# Editing a nanobody against a Bacillus phage integrase domain

The target is a phage integrase N-terminal SAM-like domain-containing protein from Bacillus.

Target sequence: MNFKTWLKNEGKREQTIQVYVRSVRQFMEWLQISHERNWNPDEISAKVIHEWIHHMQTIEKVAKPTINKRIASLKVYWSYLIEQCISQPKNGSFQS

Starting nanobody, numbered sequentially along the chain: QVQLVESGGGLVQPGGSLRLSCAASRSVSTLPYVGWYRQAPGKERESVASHTLFRSPKYADSVKGRFTISRDNAKNTVYLQMNSLKPEDTAVYYCTTVILSLNRRSWGQGTQVTVSS

Folding the sequences together gives this model.
């Protein structure tokens, strides 16, 4: 299930869905340019998030409410990735 | 792969406390998700507590207010503090995490908690 469909199933309105999807894309684009590495969800840390906040504040001059919304969007995306991982049958707890 | 080893289980009287530990083979500060599940005899494994990085912990209703999940980066360990234990808390407790890039979940082998007078 892709992220946009998952957000609809979570009851999010279309306008909110567009903000989440755009914010995640902006983070991935920044990460690739600024850190010269492929997207790896296991390597995202508080340090990386703080670096992105700093970049948005000082280079892009993004207003704080918009920064907060972008960060909230990342937290939601992280929950989506975890849920997709946990819900797959091959990742079930019942291999014993 | 992430290896998980639980410890700290045992026999305790009702109203007592235990702290379970889960030692991880990777830094717990970077694990995107850690969780505690339990399985009582004849029952399905159920979620007890979980913590997603950058979010508040979540708890099953049956343990809310009594159990606390935490991470100790210095000891590279995930804890489950269990207070006001009841006989219904008797189960094998399992620690779990995920590896998002591999789309895999890891489980420990479990530690027994028995609450009996």
């Amino acid at each position: 299930m892709n992220f946009k469909t998952w957000l609809k199933n979570e009851g999010k309105r279309e306008q909110t869905i567009q903000v989440y999807v755009r914010s995640v894309r902006q983070f991935m684009e920044w990460l690739q340019i600024s850190h010269e590495r492929n997207w790896n969800p296991d390597e995202i840390s508080a340090k990386v998030i703080h670096e992105w906040i700093h970049h948005m504040q000082t280079i892009e001059k993004v207003a704080k409410p918009t920064i907060n919304k972008r960060i909230a969007s990342l937290k939601v995306y992280w929950s989506y990735l975890i849920e997709q991982c946990i819900s797959q049958p091959k990742n079930g707890s019942f291999q014993s | 792969q992430v290896q998980l080893v639980e410890s700290g289980g045992g026999l305790v009287q009702p109203g007592g406390s235990l702290r379970l530990s889960c030692a991880a083979s990777r830094s717990v500060s970077t694990l995107p998700y850690v969780g505690w599940y339990r399985q009582a005899p004849g029952k399905e494994r159920e979620s007890v507590a979980s913590h997603t990085l950058f979010r508040s912990p979540k708890y099953a209703d049956s343990v809310k207010g009594r159990f606390t999940i935490s991470r100790d980066n210095a000891k590279n360990t995930v804890y489950l503090q269990m207070n006001s234990l009841k006989p219904e808390d008797t189960a094998v407790y399992y620690c779990t995490t995920v590896i998002l890039s591999l789309n895999r979940r890891s489980w420990g082998q479990g530690t027994q908690v028995t609450v009996s007078s």

Every structure and binding outcome here is computed rather than measured.

## Step 1: Val98→Ile + Leu102→Asp

Q: In the nanobody's CDR3 loop, Val98 rests against the target's Cys85, while Leu102 grazes its Asp42. What happens with isoleucine and aspartate there?

A: Predicted affinity decreases, so the starting design remains the baseline. Ile98 additionally reaches the target's Ile82, and Asp102 brushes its Asp42 and Lys90. Crowding at 98 or repulsion between the aspartates could be responsible.

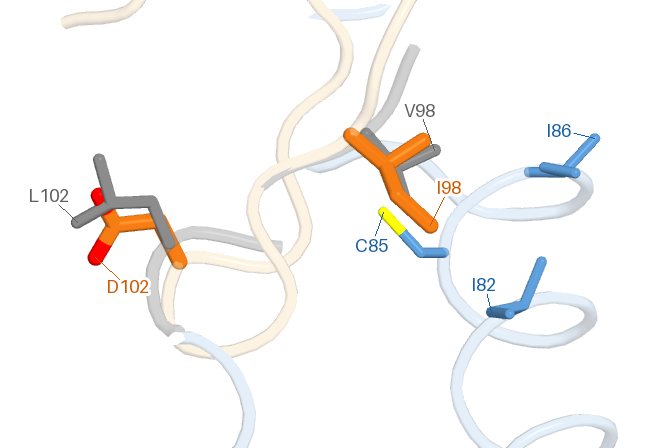
Val98→Ile + Leu102→Asp by the target's Ile82, Cys85 and Ile86, with old side chains gray, new ones orange and target residues blue. Dashes in these pictures mark polar contacts in a single prediction; some don't hold up in repeat predictions, and the text doesn't count them.

## Step 2: Asn103→Ser + Arg104→Lys

Q: Further along CDR3, Asn103 hydrogen-bonds to the target's Gln88, and Arg104 skims Cys85 and Asn91. How do smaller relatives fare?

A: The prediction is about level, and the baseline stays. Ser103 bonds to Gln88 through its own backbone, and Lys104 still skims Cys85. Neither original side chain seems essential.

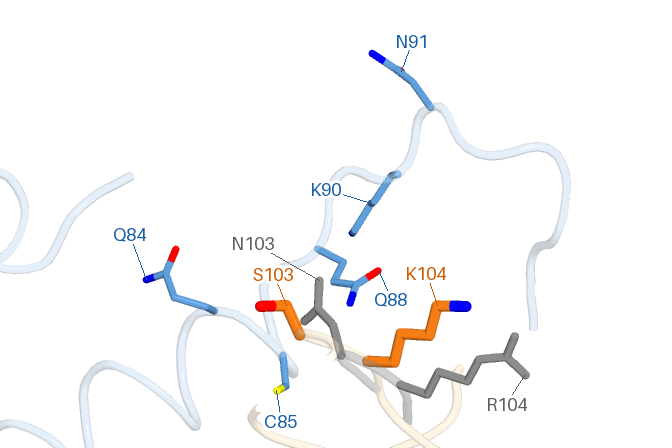
Asn103→Ser + Arg104→Lys near the target's Cys85, Gln88 and Asn91.

## Step 3: Ile99→Thr

Q: Ile99 in CDR3 has only glancing contact with the target's Asp42 and Cys85. Does a polar replacement matter?

A: Predicted affinity hardly moves, and the edit is not kept. Thr99 grazes only Asp42, which suggests a peripheral position. The nanobody's framework picks up packing on the target's Phe94, without evident benefit.

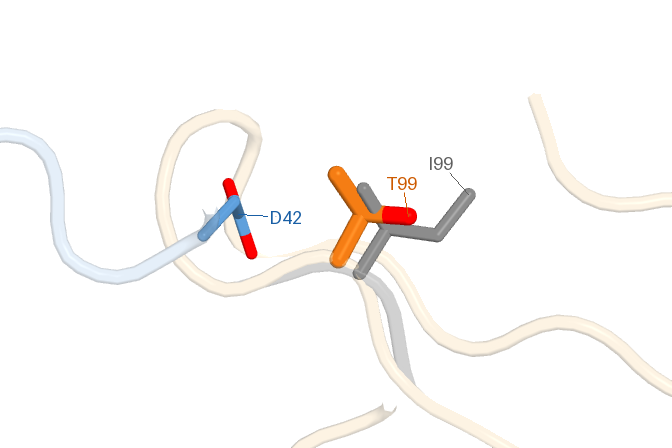
Ile99→Thr beside the target's Asp42.

## Step 4: Leu100→His

Q: Leu100 in CDR3 nestles among the target's Pro41, Trp78, Leu81 and Ile82, its backbone hydrogen-bonded to Asp42. What does histidine do here?

A: It comes out far behind in the prediction and is dropped. The complex has no reliable modelled arrangement, so new contacts cannot be read. A polar ring is probably a poor match for this hydrophobic pocket.

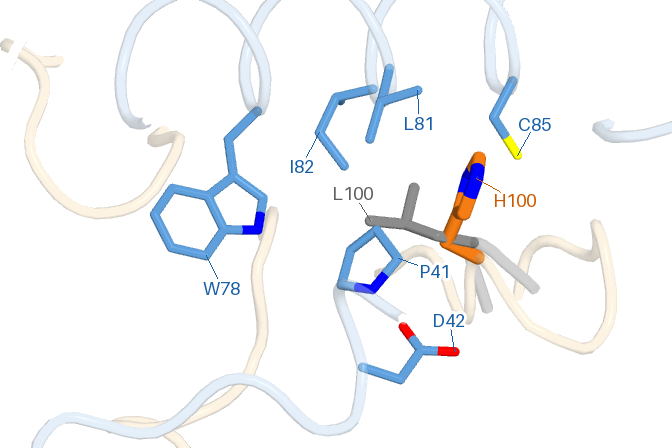
Leu100→His among the target's Pro41, Trp78, Leu81 and Ile82.

## Step 5: Ser101→Ala

Q: Ser101 in CDR3 hydrogen-bonds to the target's Asp42 through both backbone and side chain. What if its hydroxyl goes?

A: The calculation shows no real preference, so serine stays. Ala101 retains the backbone bond. The hydroxyl appears dispensable, perhaps because water can satisfy the aspartate equally well.

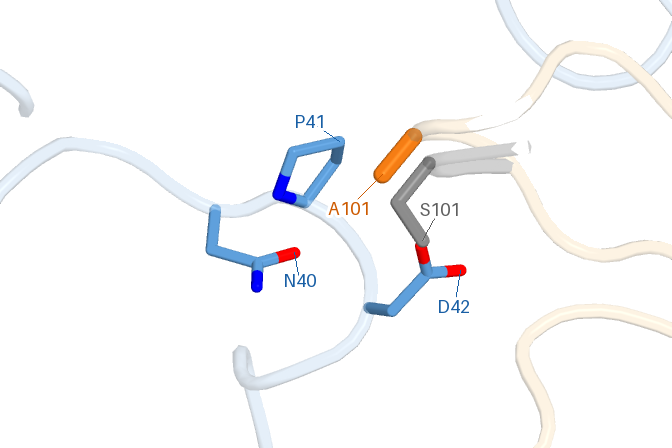
Ser101→Ala next to the target's Asn40, Pro41 and Asp42.

## Step 6: Leu53→Phe

Q: Leu53, in the CDR2 loop, has no consistent contact with the target. Does an aromatic ring change anything?

A: Predicted affinity increases, and this becomes the baseline. Phe53 only brushes the target's Ala46. Elsewhere, the nanobody's Arg45 meets Phe94 and its Asn103 bonds to the Cys85 backbone, while Pro32 and Leu100 loosen from Trp78, and Phe54 from Ala46. These mixed shifts do not clearly explain the gain.

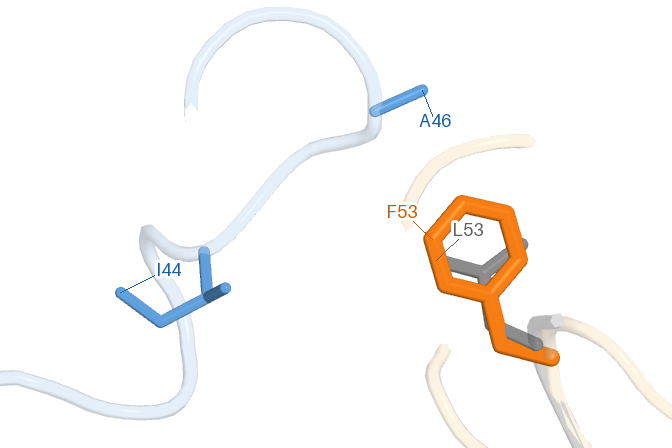
Leu53→Phe near the target's Ile44 and Ala46.

## Step 7: Leu100→Phe

Q: Leu100 now lies against the target's Pro41, Leu81 and Ile82. How does a larger hydrophobic residue do?

A: The calculation disfavors it, and leucine stays. Phe100 keeps those partners and adds Trp78, but the nanobody's Asn103 loses its bond to the Cys85 backbone. The pocket may suit a compact, branched side chain better than a flat ring.

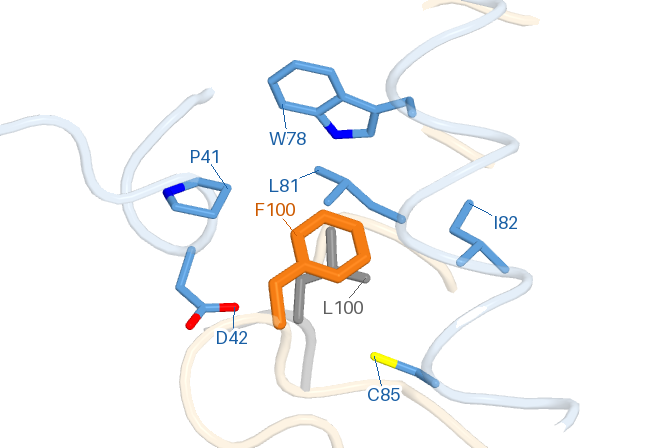
Leu100→Phe amid the target's Pro41, Trp78, Leu81 and Ile82.

## Step 8: Val98→Pro + Arg104→Phe

Q: Val98 packs against the target's Cys85, which Arg104 just reaches. What follows from proline and phenylalanine at these CDR3 sites?

A: Predicted affinity decreases sharply, and the pair is discarded. The model cannot place the nanobody with confidence. Proline restricts the backbone and lacks an amide hydrogen, so it may distort the loop, though Phe104 could also contribute.

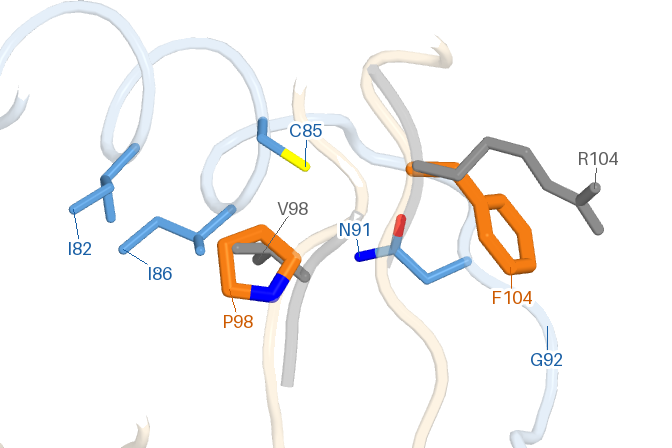
Val98→Pro + Arg104→Phe near the target's Ile82, Cys85 and Asn91.

## Step 9: Leu100→Ile

Q: Leu100 still sits against the target's Pro41, Leu81 and Ile82. What about its isomer?

A: The two are roughly tied in the prediction, so the baseline stands. Ile100 trades Ile82 for Cys85 and keeps the backbone bond to Asp42. Similar size and branching probably let it fill the pocket. The nanobody's Asn103 again loses its Cys85 bond, so that loss alone is unlikely to explain step 7.

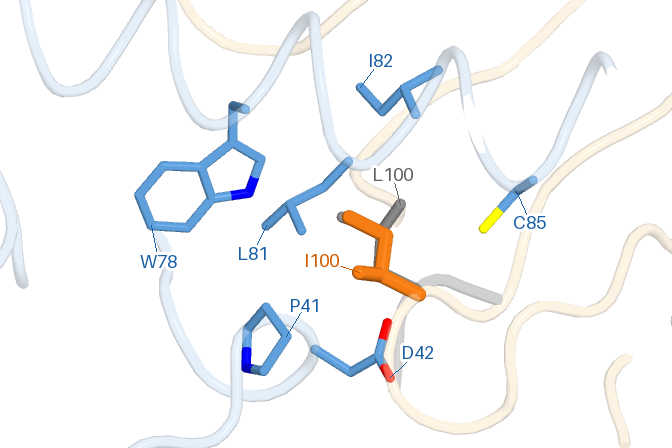
Leu100→Ile with the target's Pro41, Leu81, Ile82 and Cys85.

## Step 10: Val98→Ile + Leu102→Ile

Q: Val98 contacts the target's Cys85, and Leu102 lightly touches Asp42. What if both become isoleucine?

A: This version comes out behind in the prediction and is set aside. Ile98 again adds Ile82, and Ile102 still grazes Asp42. The nanobody's Asn103 lets go of Cys85 and, with Arg105, bonds to the target's Asn91. Ile98 is shared with step 1, making extra bulk there a suspect, although it is never tested alone.

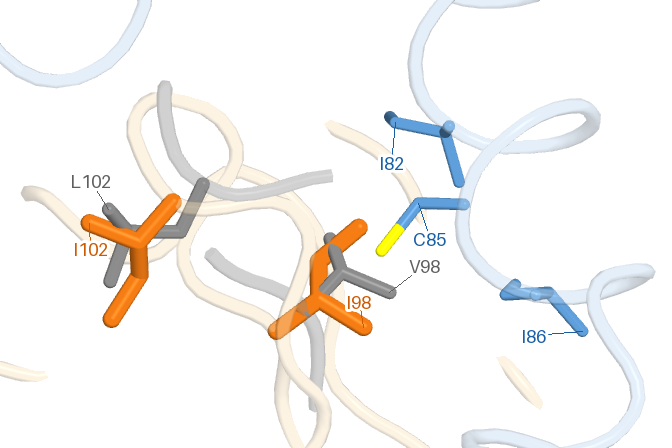
Val98→Ile + Leu102→Ile by the target's Ile82, Cys85 and Ile86.

## Step 11: Asn103→Tyr + Arg105→Phe

Q: In CDR3, Asn103 bonds to the backbone of the target's Cys85, and Arg105 leans on Ile86. How are aromatic replacements received?

A: They are strongly disfavored by the calculation, and neither is kept. Tyr103 packs against Gln84, Cys85 and Gln88, with a backbone bond to Asn91, while Phe105 touches Ile86 and Asn91. The added contacts do not explain the drop. Bulky rings may suit this partly polar edge poorly.

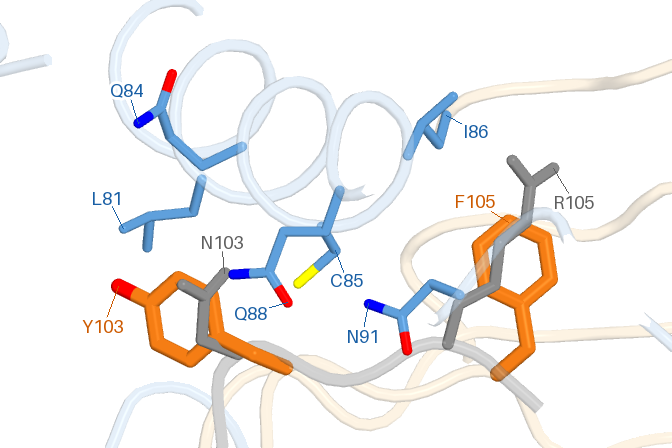
Asn103→Tyr + Arg105→Phe along the target's Gln84, Cys85, Ile86, Gln88 and Asn91.

## Step 12: Arg55→Pro + Asn103→Asp

Q: Arg55 in CDR2 hydrogen-bonds to the target's Ser79, and Asn103 to its Cys85 backbone. What do proline and aspartate bring?

A: Predicted affinity decreases, leaving the baseline as it is. Pro55 makes no lasting contact, and the nanobody's Thr52 comes away from Ile82. Asp103 bonds to Gln88 and, through its backbone, Asn91. A weakened CDR2 grip is plausible, but the new negative charge may matter too.

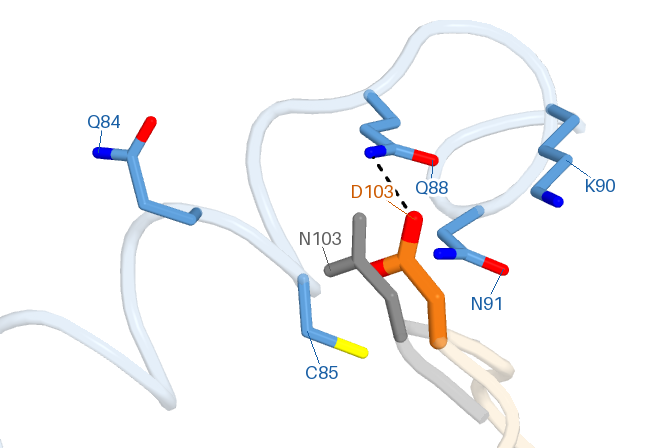
Asn103→Asp near the target's Cys85, Gln88 and Asn91.

## Step 13: Phe54→Met + Asn103→Arg

Q: Phe54 in CDR2 rests on the target's Lys75, while Asn103 holds the Cys85 backbone. How do long, flexible side chains compare?

A: The pair comes out ahead in the prediction and becomes the baseline. Met54 settles among the target's Ile49, Leu74, Lys75 and Trp78, and neighboring Phe53 gains Ile44, Ser45 and Ile49. Arg103 only skims Tyr80, Gln84 and Cys85. Methionine may bend into hydrophobic space that a rigid ring cannot, though neither edit is tested alone.

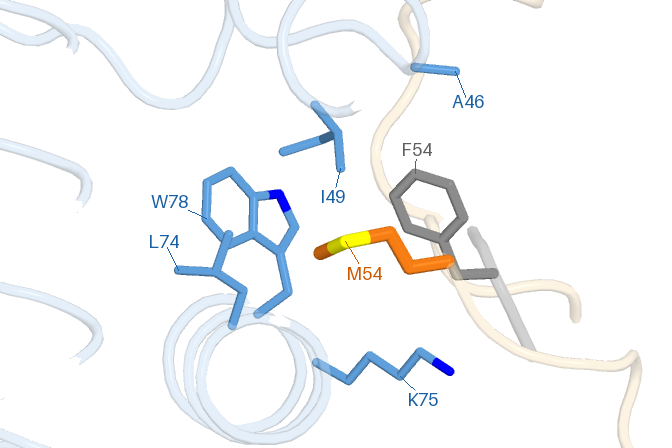
Phe54→Met among the target's Ile49, Leu74, Lys75 and Trp78.

## Step 14: Ser101→Leu + Ser106→Asn

Q: In CDR3, Ser101 bonds to the target's Asp42, and Ser106 has no regular partner. What do larger residues do?

A: Predicted affinity is essentially unchanged, and both serines stay. Leu101 preserves the backbone bond to Asp42, and Asn106 reaches the target's Gln95. As in step 5, the side chain at 101 seems to matter little.

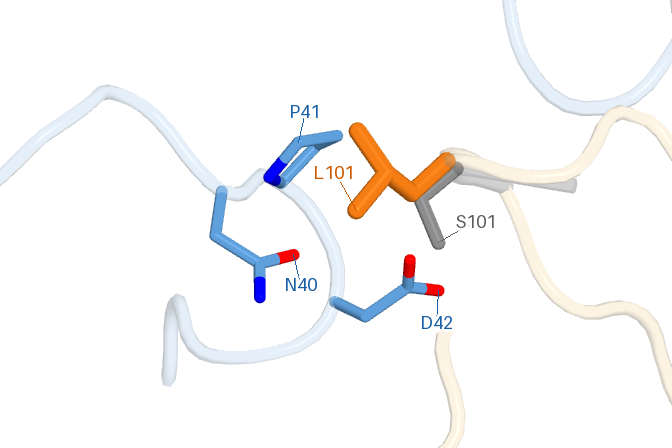
Ser101→Leu beside the target's Asn40, Pro41 and Asp42.

## Step 15: Phe53→Trp + Arg105→Tyr

Q: Phe53 now covers the target's Ile44, Ser45, Ala46, Ile49 and Trp78, while Arg105 lies on Ile86. What happens with tryptophan and tyrosine?

A: The design falls far behind in the prediction and is not carried forward. Trp53 retains only Trp78, the nanobody's Met54 loses Ile49, and Tyr105 stays on Ile86. Tryptophan may be too large for this patch. However, step 11 also puts a ring at 105, so either edit could be costly.

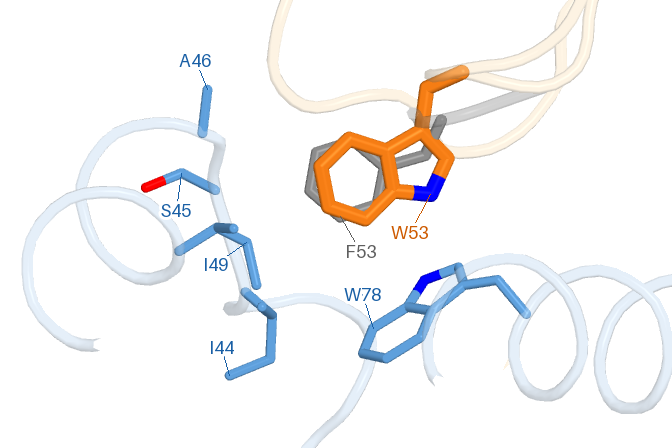
Phe53→Trp by the target's Ile44, Ser45, Ala46, Ile49 and Trp78.

## Step 16: Arg103→Thr + Arg104→Ser

Q: Arg103 brushes the target's Tyr80, Gln84 and Cys85, and Arg104 brushes Cys85. Does removing both charges register?

A: The calculation rates the designs about equally, so the arginines remain. Thr103 packs against Gln84 and Cys85, while Ser104 grazes Cys85. Positive charge seems unnecessary here, which indirectly points toward Met54 in step 13.

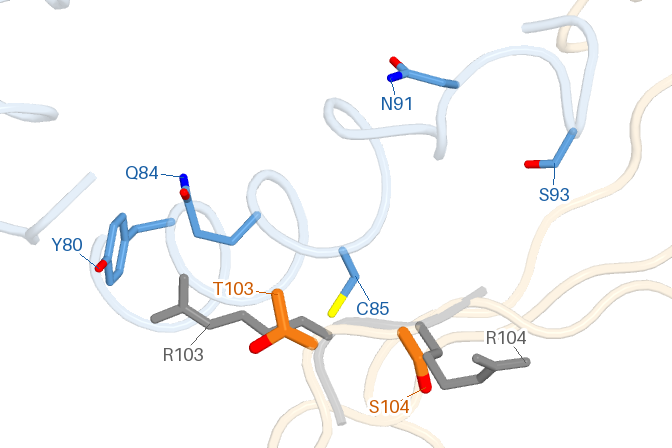
Arg103→Thr + Arg104→Ser near the target's Tyr80, Gln84 and Cys85.

## Step 17: Thr30→Ile

Q: Thr30, in the CDR1 loop, just reaches the target's Asp42. What does a more hydrophobic residue offer?

A: The prediction stays about even, and threonine is retained. Ile30 lightly touches Asp42 and Ser45, polar residues that probably give it little to bury against.

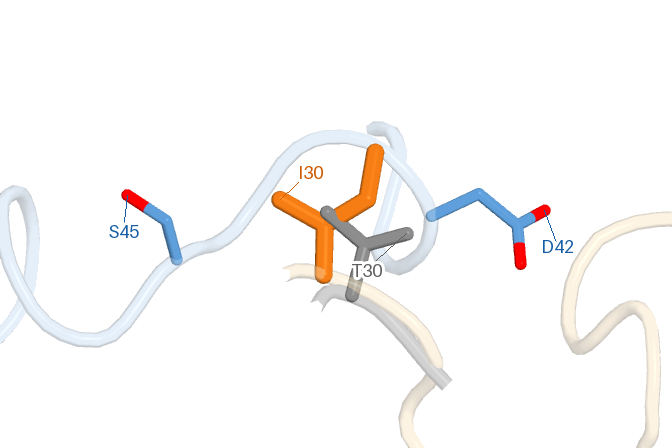
Thr30→Ile beside the target's Asp42 and Ser45.

## Step 18: Pro32→Ala + Thr52→Glu

Q: Pro32 in CDR1 skims the target's Trp78 and Ile82, and Thr52 in CDR2 packs against Ile82. How do alanine and glutamate fare?

A: The calculation favors them, and both enter the baseline. Ala32 packs against Ile82, while Glu52 keeps that contact and hydrogen-bonds to the target's Ser79. The nanobody's Arg103 also settles onto Gln84 and Cys85 and bonds to the Gln88 backbone. Glutamate's reach and a less constrained CDR1 may both help, but their effects cannot be separated.

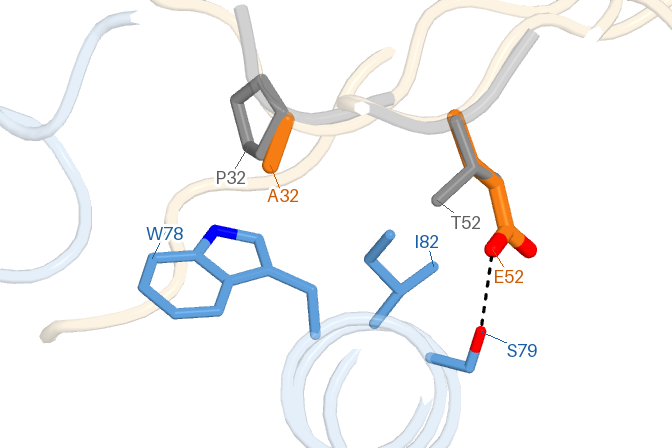
Pro32→Ala + Thr52→Glu against the target's Trp78, Ser79 and Ile82.

## Step 19: Leu100→Met

Q: In this baseline, Leu100 contacts the target's Pro41, Trp78, Leu81 and Ile82. What does an unbranched chain do?

A: Predicted affinity decreases, so leucine is kept. Met100 gains packing on Asp42 and Cys85 but loses Ile82, and the nanobody's Arg103 loses its hold on Gln84, Cys85 and Gln88. Hydrophobicity alone seems insufficient here, since only branched leucine and isoleucine do well.

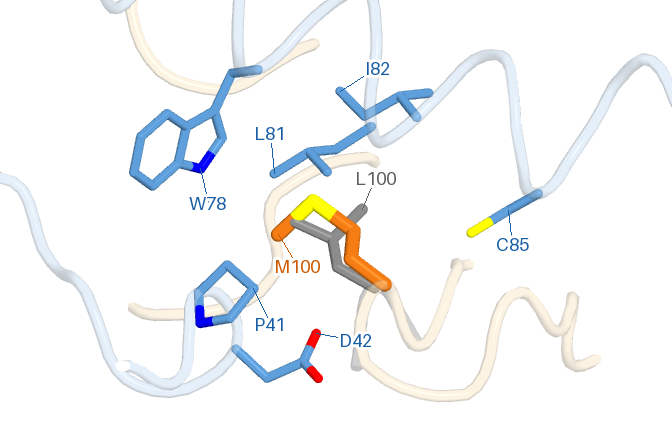
Leu100→Met within the target's Pro41, Trp78, Leu81, Ile82 and Cys85.

## The final design

The best design is the step 18 baseline, carrying Pro32→Ala + Thr52→Glu + Leu53→Phe + Phe54→Met + Asn103→Arg. It comes out far ahead of the start in the prediction, with a confidently modelled interface.

Final sequence: QVQLVESGGGLVQPGGSLRLSCAASRSVSTLAYVGWYRQAPGKERESVASHEFMRSPKYADSVKGRFTISRDNAKNTVYLQMNSLKPEDTAVYYCTTVILSLRRRSWGQGTQVTVSS

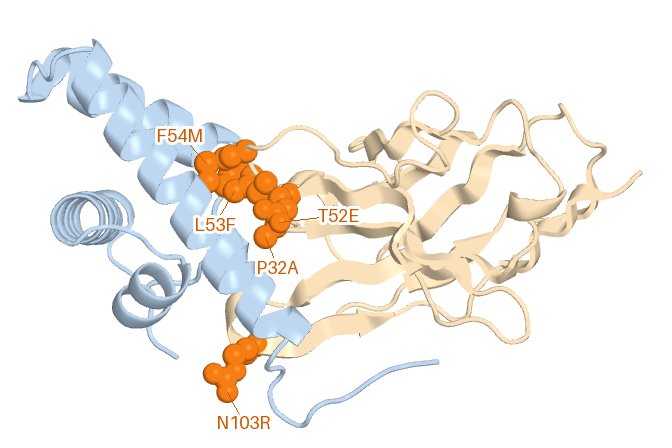
The final complex, with the target pale blue, the nanobody pale orange and the changed side chains as orange spheres.

## What this target wants from a binder

The predictions favor closely fitted hydrophobic side chains around the target's Trp78 and Ile82. Nanobody position 100 needs a branched aliphatic residue, leucine or isoleucine, beside Pro41 and Leu81. In CDR2, the favored combination is phenylalanine at 53, over the target's Ile44, Ala46 and Ile49, and flexible methionine at 54, reaching Leu74.

Around this core, the best predicted design places the nanobody's Ala32 and Tyr33 on Ile82, Val98 on Cys85, and Arg105 on Ile86. Its long polar Glu52 and Arg55 bond to the target's Ser79, and the backbone at 100 and 101 holds Asp42. Nanobody positions 30, 99, 101, 103, 104 and 106 tolerate the right substitutions with little predicted change.

The calculations argue against histidine, phenylalanine or methionine at 100. With less certainty, because the edits come in pairs, they also discourage tryptophan at 53, proline at 55, proline or isoleucine at 98, and aromatic rings at 103 to 105. Extra contacts alone do not reliably raise predicted affinity, and shape appears to count for more.